# Mutating a minibinder against methylated-DNA--[protein]-cysteine S-methyltransferase

The target is methylated-DNA--[protein]-cysteine S-methyltransferase, with the sequence: MKKLMHKINLHLRGEIQTYHEFKIDLCKETPFQQTTLLTTRKIPIGKTLSYQALAEKINSPKSCRAVGAALSQNPLPLIIPCHRIVSKKGIGGFTAELGIELKKYLLRLENHDI

The starting minibinder is: MSAKEAMLRFVELFKDDRYEELEEFIEEFLKRNKDEKAFLREFARYGKEEPEARAAALIIRIYRNIKFIQ

This is the structural model for those sequences.
């Protein structure tokens, strides 16, 4: 846990971090949630996808709203970078209790040219 | 301990890289606060002014879900 807290601290101070070294187990989540979250985990820092693009990438192009719901239930923010999924018209939502302001902050840190 | 006092303690420990004390604080916080959503909303409110308070919501959510990490 200490390694993860330190990486989060560095990330929020503007130092680029990746979280791929942490093994995660989503076996108790539904197959749809697993697919959505694991595909989201592959999005590199500095890149974003729309909710629709993620729905297409998981071969469920009609499931854009369900993708949003699955992302709002992400148990491991940052490790699974749900903040990198945005709406076509703006920033979109974020994981329930974390709020839109944190999402804006993370995106700004990761892509300071925006 | 109030939500504001808990947030300030978190920020103090997090800013100074006192992660062992922070882990102990989070464990006690989660034992005493079964309805974490109320506290996380207060943390998010204060986090508009303190970047480290934004970290509290992230870390508490991750720590509550630590079973997903091997």
């Amino acid at each position: 846990m200490k390694k993860l807290m330190h990486k989060i601290n560095l990330h929020l101070r503007g130092e680029i971090q990746t979280y791929h070294e942490f093994k995660i187990d989503l076996c108790k989540e539904t197959p749809f949630q697993q697919t959505t979250l694991l595909t989201t985990r592959k999005i590199p820092i500095g890149k974003t996808l729309s909710y629709q693009a993620l729905a297409e990438k998981i071969n469920s192009p009609k499931s854009c709203r369900a993708v949003g719901a699955a992302l709002s239930q992400n148990p491991l923010p940052l490790i699974i970078p749900c903040h990198r999924i945005v709406s076509k018209k703006g920033i979109g939502g974020f994981t329930a209790e974390l709020g839109i302001e944190l999402k804006k902050y993370l995106l700004r840190l990761e892509n300071h040219d925006i | 301990m109030s939500a504001k006092e808990a947030m300030l303690r978190f920020v103090e420990l997090f800013k100074d890289d006192r992660y062992e004390e922070l882990e102990e604080f989070i464990e006690e916080f989660l034992k005493r606060n079964k309805d974490e959503k109320a506290f996380l909303r207060e943390f998010a409110r204060y986090g508009k002014e303190e970047p480290e308070a934004r970290a509290a919501a992230l870390i508490i959510r991750i720590y509550r879900n630590i079973k997903f990490i091997q």

Every structure and binding outcome here comes from computation, not experiment.

## Glutamine in place of Ala57

Ala57, in the binder's fourth helix, only grazes the target's Leu98. What does the longer, polar glutamine do here?

Computed binding stays about the same, and the starting design remains the current lead. Gln57 reaches the target's Leu102, but the binder loses contacts with Glu97 and Leu98, including a salt bridge from its Arg61. The gains and losses may cancel.

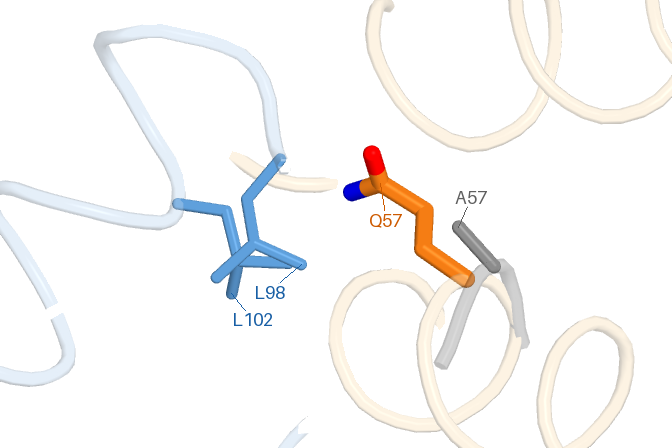
Glutamine (orange) in place of Ala57 (gray), with the target's Leu98 and Leu102 (blue). The close-ups each come from a single predicted structure, whose polar contacts are dashed; the discussion ignores those that don't recur across predictions.

## Tyrosine in place of Phe68

The binder's Phe68, late in helix 4, lies against the target's Leu26, Glu29, Pro75 and Leu76 and shares a backbone hydrogen bond with Asp25. Does adding a hydroxyl matter?

The modelled interface holds level, and the mutation is not kept. Tyr68 retains all those contacts and adds a hydrogen bond to Glu29, which perhaps only repays the cost of taking both groups away from water.

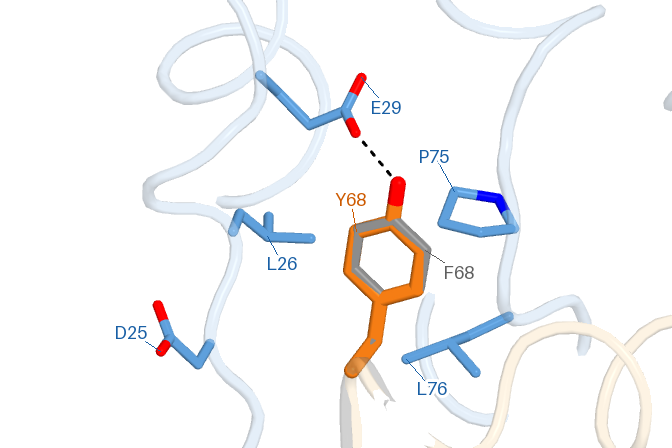
Tyrosine in place of Phe68, with the target's Asp25, Leu26, Glu29, Pro75 and Leu76.

## Phenylalanine in place of Arg61

The binder's Arg61, in helix 4, forms a salt bridge with the target's Glu97, hydrogen bonds to the backbone of Asn74 and touches Pro77 and Thr95. How does an uncharged ring compare?

This variant is predicted to bind better and becomes the current lead. Phe61 gives up both polar bonds but rests against the target's Pro75, Pro77, Thr95, Glu97 and Leu98. Aromatic rings pair well with proline and leucine, so covering this largely nonpolar patch is probably worth more than the salt bridge. Contacts also shift around the binder's first two helices.

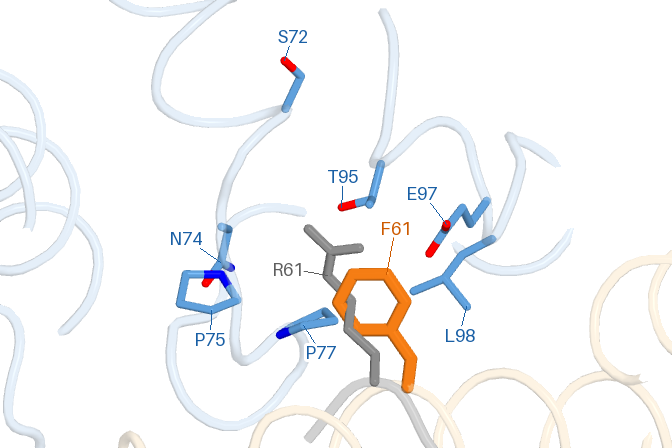
Phenylalanine in place of Arg61, with target residues including Asn74, Pro75, Pro77, Glu97 and Leu98.

## Valine in place of Phe14

In the current lead, Phe14 of helix 1 touches the target's Asn9 and makes a backbone hydrogen bond to Arg13. What follows from a smaller, branched side chain?

Computed binding goes up, and Val14 joins Phe61 in the current lead. Valine still touches Asn9 and now bonds to it through the backbone. The binder's Lys15 takes over the bond to Arg13, and its Asp17 regains one to Asn9, though some packing on the target's Ile8 and Leu12 is lost. Less bulk may let this polar edge settle more comfortably.

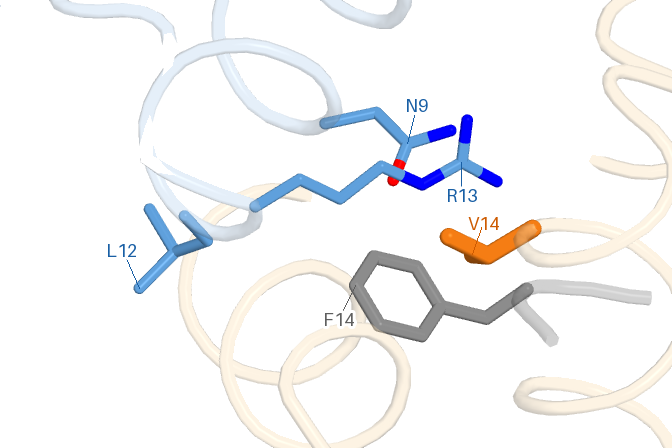
Valine in place of Phe14, with the target's Asn9, Leu12 and Arg13.

## Tyrosine in place of Arg54

The binder's Arg54, early in helix 4, lies across the target's Leu12, Leu102 and Tyr105. How does an aromatic ring fare on this surface?

Predicted binding hardly changes, so arginine stays. Tyr54 touches the same residues, suggesting that this position contributes reach and surface area more than charge.

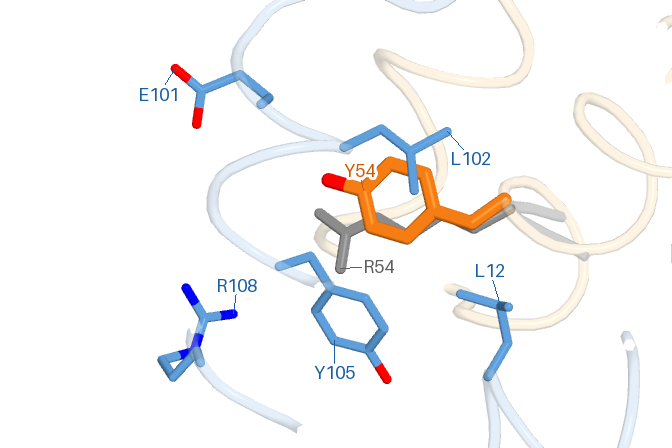
Tyrosine in place of Arg54, with target residues including Leu12, Leu102 and Tyr105.

## Lysine in place of Ala38

Ala38, in the binder's third helix, has no lasting contact with the target. Does a long, positive side chain change anything?

The modelled interface is essentially unaffected, and the current lead stands. Lys38 finds no steady partner either, presumably because it is too far from the target.

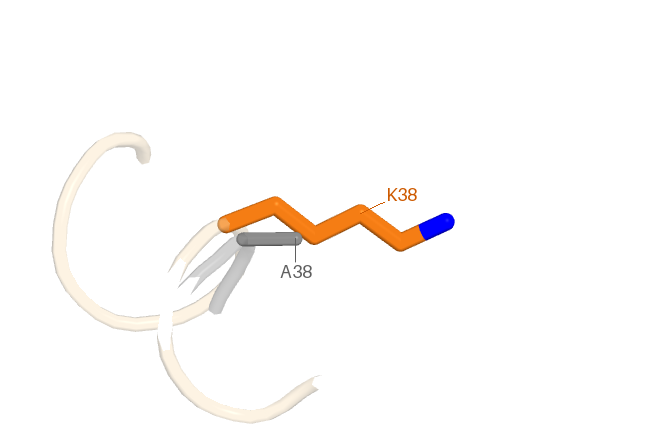
Lysine in place of Ala38, with no target residue close enough to draw.

## Glycine in place of Ala44

The binder's Ala44, also in helix 3, touches the target's Leu98. What happens without its methyl group?

The variant is predicted to bind about as well and is set aside. Gly44 has no persistent contact with the target, so the touch on Leu98 seems to contribute little.

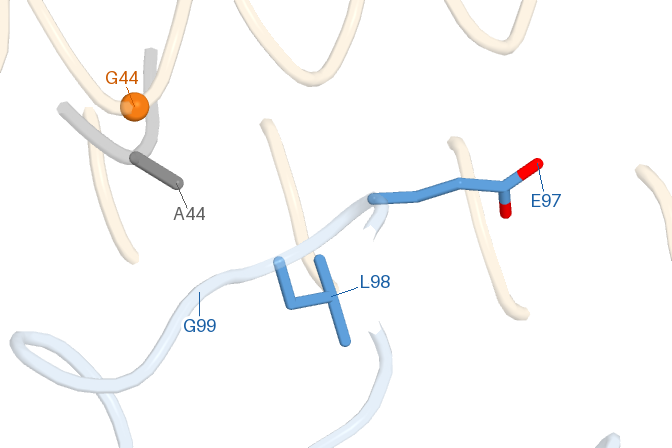
Glycine in place of Ala44, with the target's Glu97, Leu98 and Gly99.

## Alanine in place of Glu23

Glu23, in the binder's second helix, rests against the target's Met5. What is the effect of trimming it to alanine?

Computed binding is much as before, and glutamate stays. Ala23 only brushes Met5, while the binder's Ile66 picks up the target's Met1. Other binder residues also cover Met5, which may make this contact dispensable.

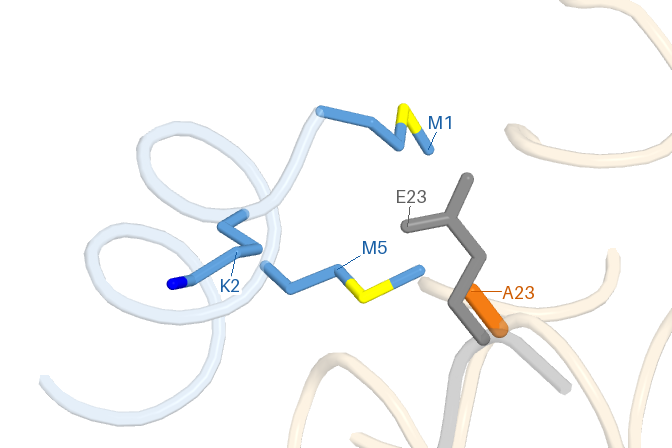
Alanine in place of Glu23, with the target's Met1, Lys2 and Met5.

## Leucine in place of Phe68

The binder's Phe68 still sits against the target's Leu26, Glu29, Pro75 and Leu76, its backbone bonded to Asp25. How does a hydrophobic side chain without a ring compare?

The modelled interface deteriorates, and the mutation is dropped. Leu68 loses all those contacts and merely grazes the target's Lys28. The binder's Gln70 also lets go of Lys23 and Asp25. Since tyrosine is tolerated, a broad, flat ring is probably what anchors this end of the binder.

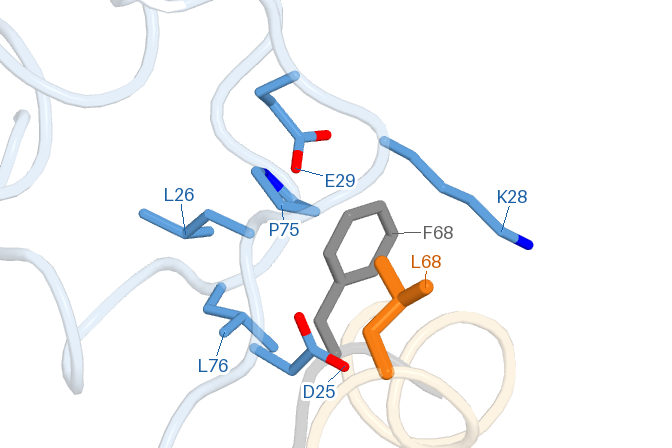
Leucine in place of Phe68, with target residues including Asp25, Leu26, Lys28, Pro75 and Leu76.

## Valine in place of Arg54

The binder's Arg54 spans the target's Leu12, Leu102 and Tyr105. What does a compact hydrophobic side chain do there?

The mutation is predicted to impair binding and is not kept. Val54 touches Leu12 and Tyr105 but misses Leu102, and a new salt bridge from the binder's Lys37 to the target's Glu97 does not compensate. Arginine and tyrosine both reach Leu102, so valine is likely too short. It also suits helices less well.

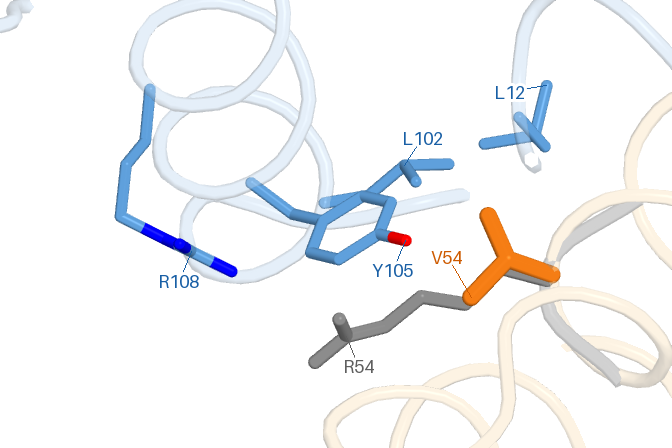
Valine in place of Arg54, with the target's Leu12, Leu102, Tyr105 and Arg108.

## Histidine in place of Ala57

The binder's Ala57 makes only glancing contact with the target's Leu98. What comes of putting a polar ring here?

Predicted binding stays level, so alanine remains. His57 meets Leu98 and hydrogen bonds to the backbone of Glu97, but the binder's Lys37, Arg41 and Ala44 lose their contacts with that same loop. Like glutamine, histidine appears to trade one set of contacts for another.

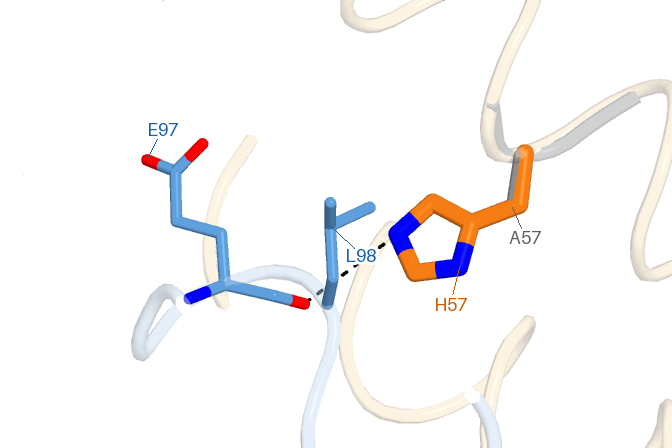
Histidine in place of Ala57, with the target's Glu97 and Leu98.

## Asparagine in place of Ile26

Ile26, in the binder's second helix, scarcely reaches the target's Met5. How does a polar residue of similar size fare?

The mutation is predicted to destabilize the complex severely and is discarded. Asn26 has no steady target contact, and the binder's Lys37, Arg41 and Ala44 lose touch with the target's Glu97 and Leu98. Those losses also occur with His57, so they do not explain a drop this large. Ile26 may belong to the binder's hydrophobic core, where asparagine could disturb how the helices fit together.

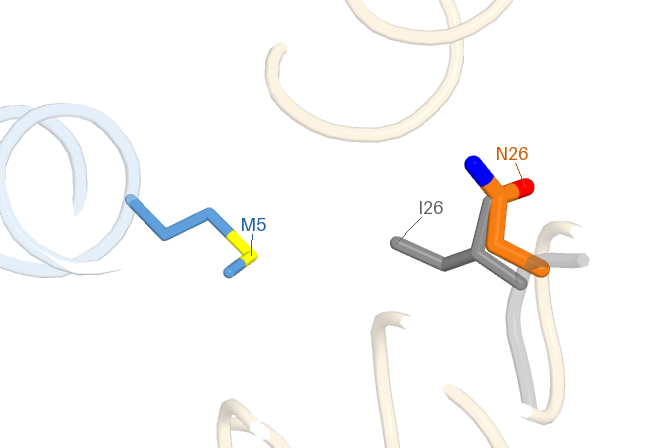
Asparagine in place of Ile26, with the target's Met5.

## Serine in place of Phe68

The binder's Phe68 combines a backbone bond to the target's Asp25 with packing on Leu26, Glu29, Pro75 and Leu76. What happens with a small, polar side chain?

Computed binding goes down, and phenylalanine stays. Ser68 keeps the backbone bond and touches Leu76, but leaves Leu26, Glu29 and Pro75. Together with the leucine and tyrosine variants, this suggests that the ring's packing matters and the backbone bond alone is not enough.

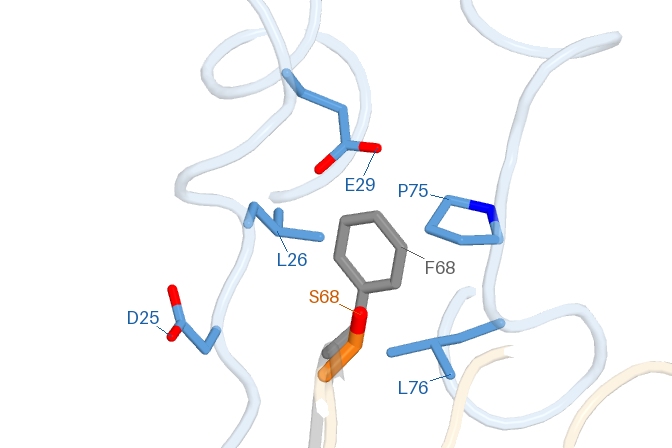
Serine in place of Phe68, with the target's Asp25, Leu26, Glu29, Pro75 and Leu76.

## Histidine in place of Lys37

The binder's Lys37, in helix 3, leans on the target's Glu97. Does histidine behave differently?

The modelled interface is about equally good, and the current lead is retained. His37 touches Glu97 and hydrogen bonds to it, while the binder's Ala44 slips off Leu98. As at position 68, an extra hydrogen bond to a glutamate seems to add little.

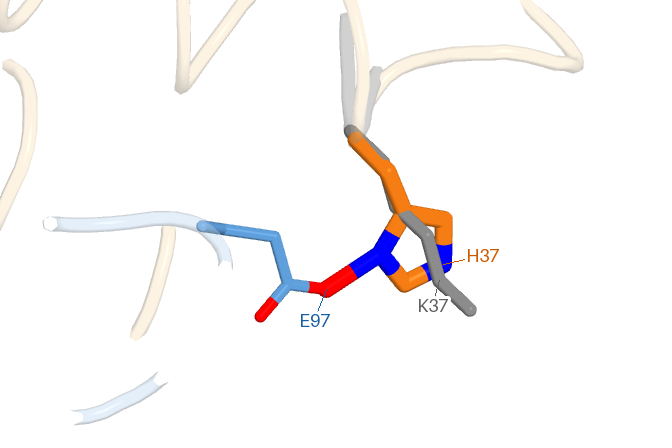
Histidine in place of Lys37, with the target's Glu97.

## Arginine in place of Glu52

The binder's Glu52, in helix 4, forms a salt bridge with the target's Arg13. What does reversing its charge do?

This variant is predicted to bind worse and is not carried forward. Arg52 puts a positive charge beside Arg13, which also loses its salt bridge with the binder's Asp17 and its bond to the backbone of Lys15. Repulsion probably unsettles the whole polar cluster.

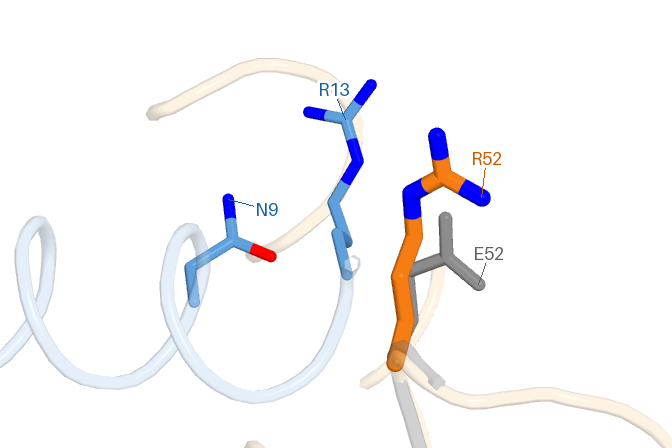
Arginine in place of Glu52, with the target's Asn9 and Arg13.

## Aspartate in place of Lys15

The binder's Lys15, in helix 1, hydrogen bonds to the target's Arg13 through its backbone. How does a negative side chain fare beside that arginine?

The mutation is predicted to destabilize the complex, so lysine stays. Asp15 keeps the backbone bond and gains a salt bridge with Arg13, while the binder's Leu22 loses the target's Met5. These contacts do not clearly explain the result. With the binder's Asp17 and Glu52 already engaging Arg13, another acid may crowd like charges together.

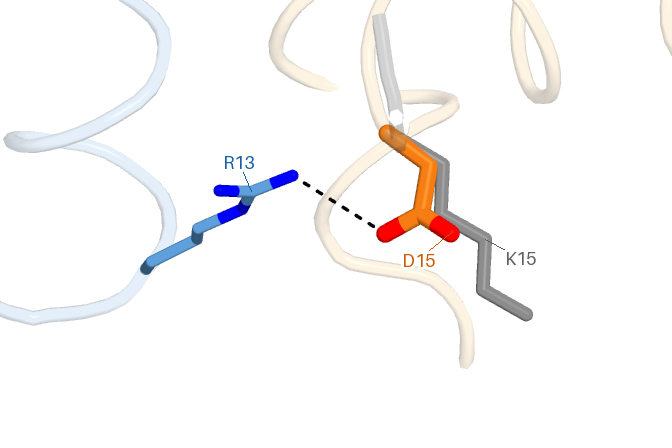
Aspartate in place of Lys15, with the target's Arg13.

## What this target wants from a binder

The best design carries phenylalanine in place of Arg61 and valine in place of Phe14, and is predicted to bind far better than the starting design. Its sequence is: MSAKEAMLRFVELVKDDRYEELEEFIEEFLKRNKDEKAFLREFARYGKEEPEARAAALIIFIYRNIKFIQ

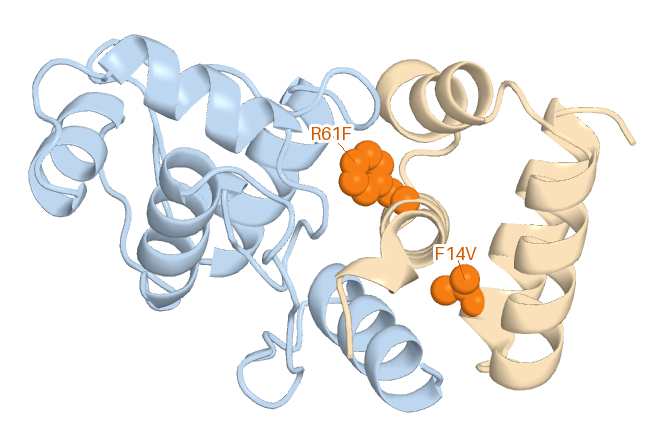
The final complex, with the target in pale blue, the binder in pale orange and the mutated side chains Val14 and Phe61 as orange spheres.

The predictions favor a largely nonpolar face on the binder's fourth helix. Position 61 does better with phenylalanine than arginine against the target's Pro75, Pro77 and Leu98. Position 68 needs an aromatic ring beside Leu26, Pro75 and Leu76, and position 54 a side chain long enough to span Leu12, Leu102 and Tyr105. The binder's Leu58, Ile59 and Ile62, never mutated here, fill out this face.

At the polar edge, the predictions favor valine over phenylalanine at position 14, near the target's Asn9, and keeping the binder's Glu52 opposite Arg13. The binder's Asp17 and Tyr19, also untested, hydrogen bond to Asn9. Binder positions 23, 37, 38, 44 and 57 tolerate the mutations tried without predicted gain.

Above all, the predictions argue against a polar residue like asparagine at binder position 26, which probably supports the fold. They also disfavor leucine or serine at 68, valine at 54, a positive charge at 52 and aspartate at 15. An added hydrogen bond or salt bridge is not, by itself, a reason to expect tighter binding to this target.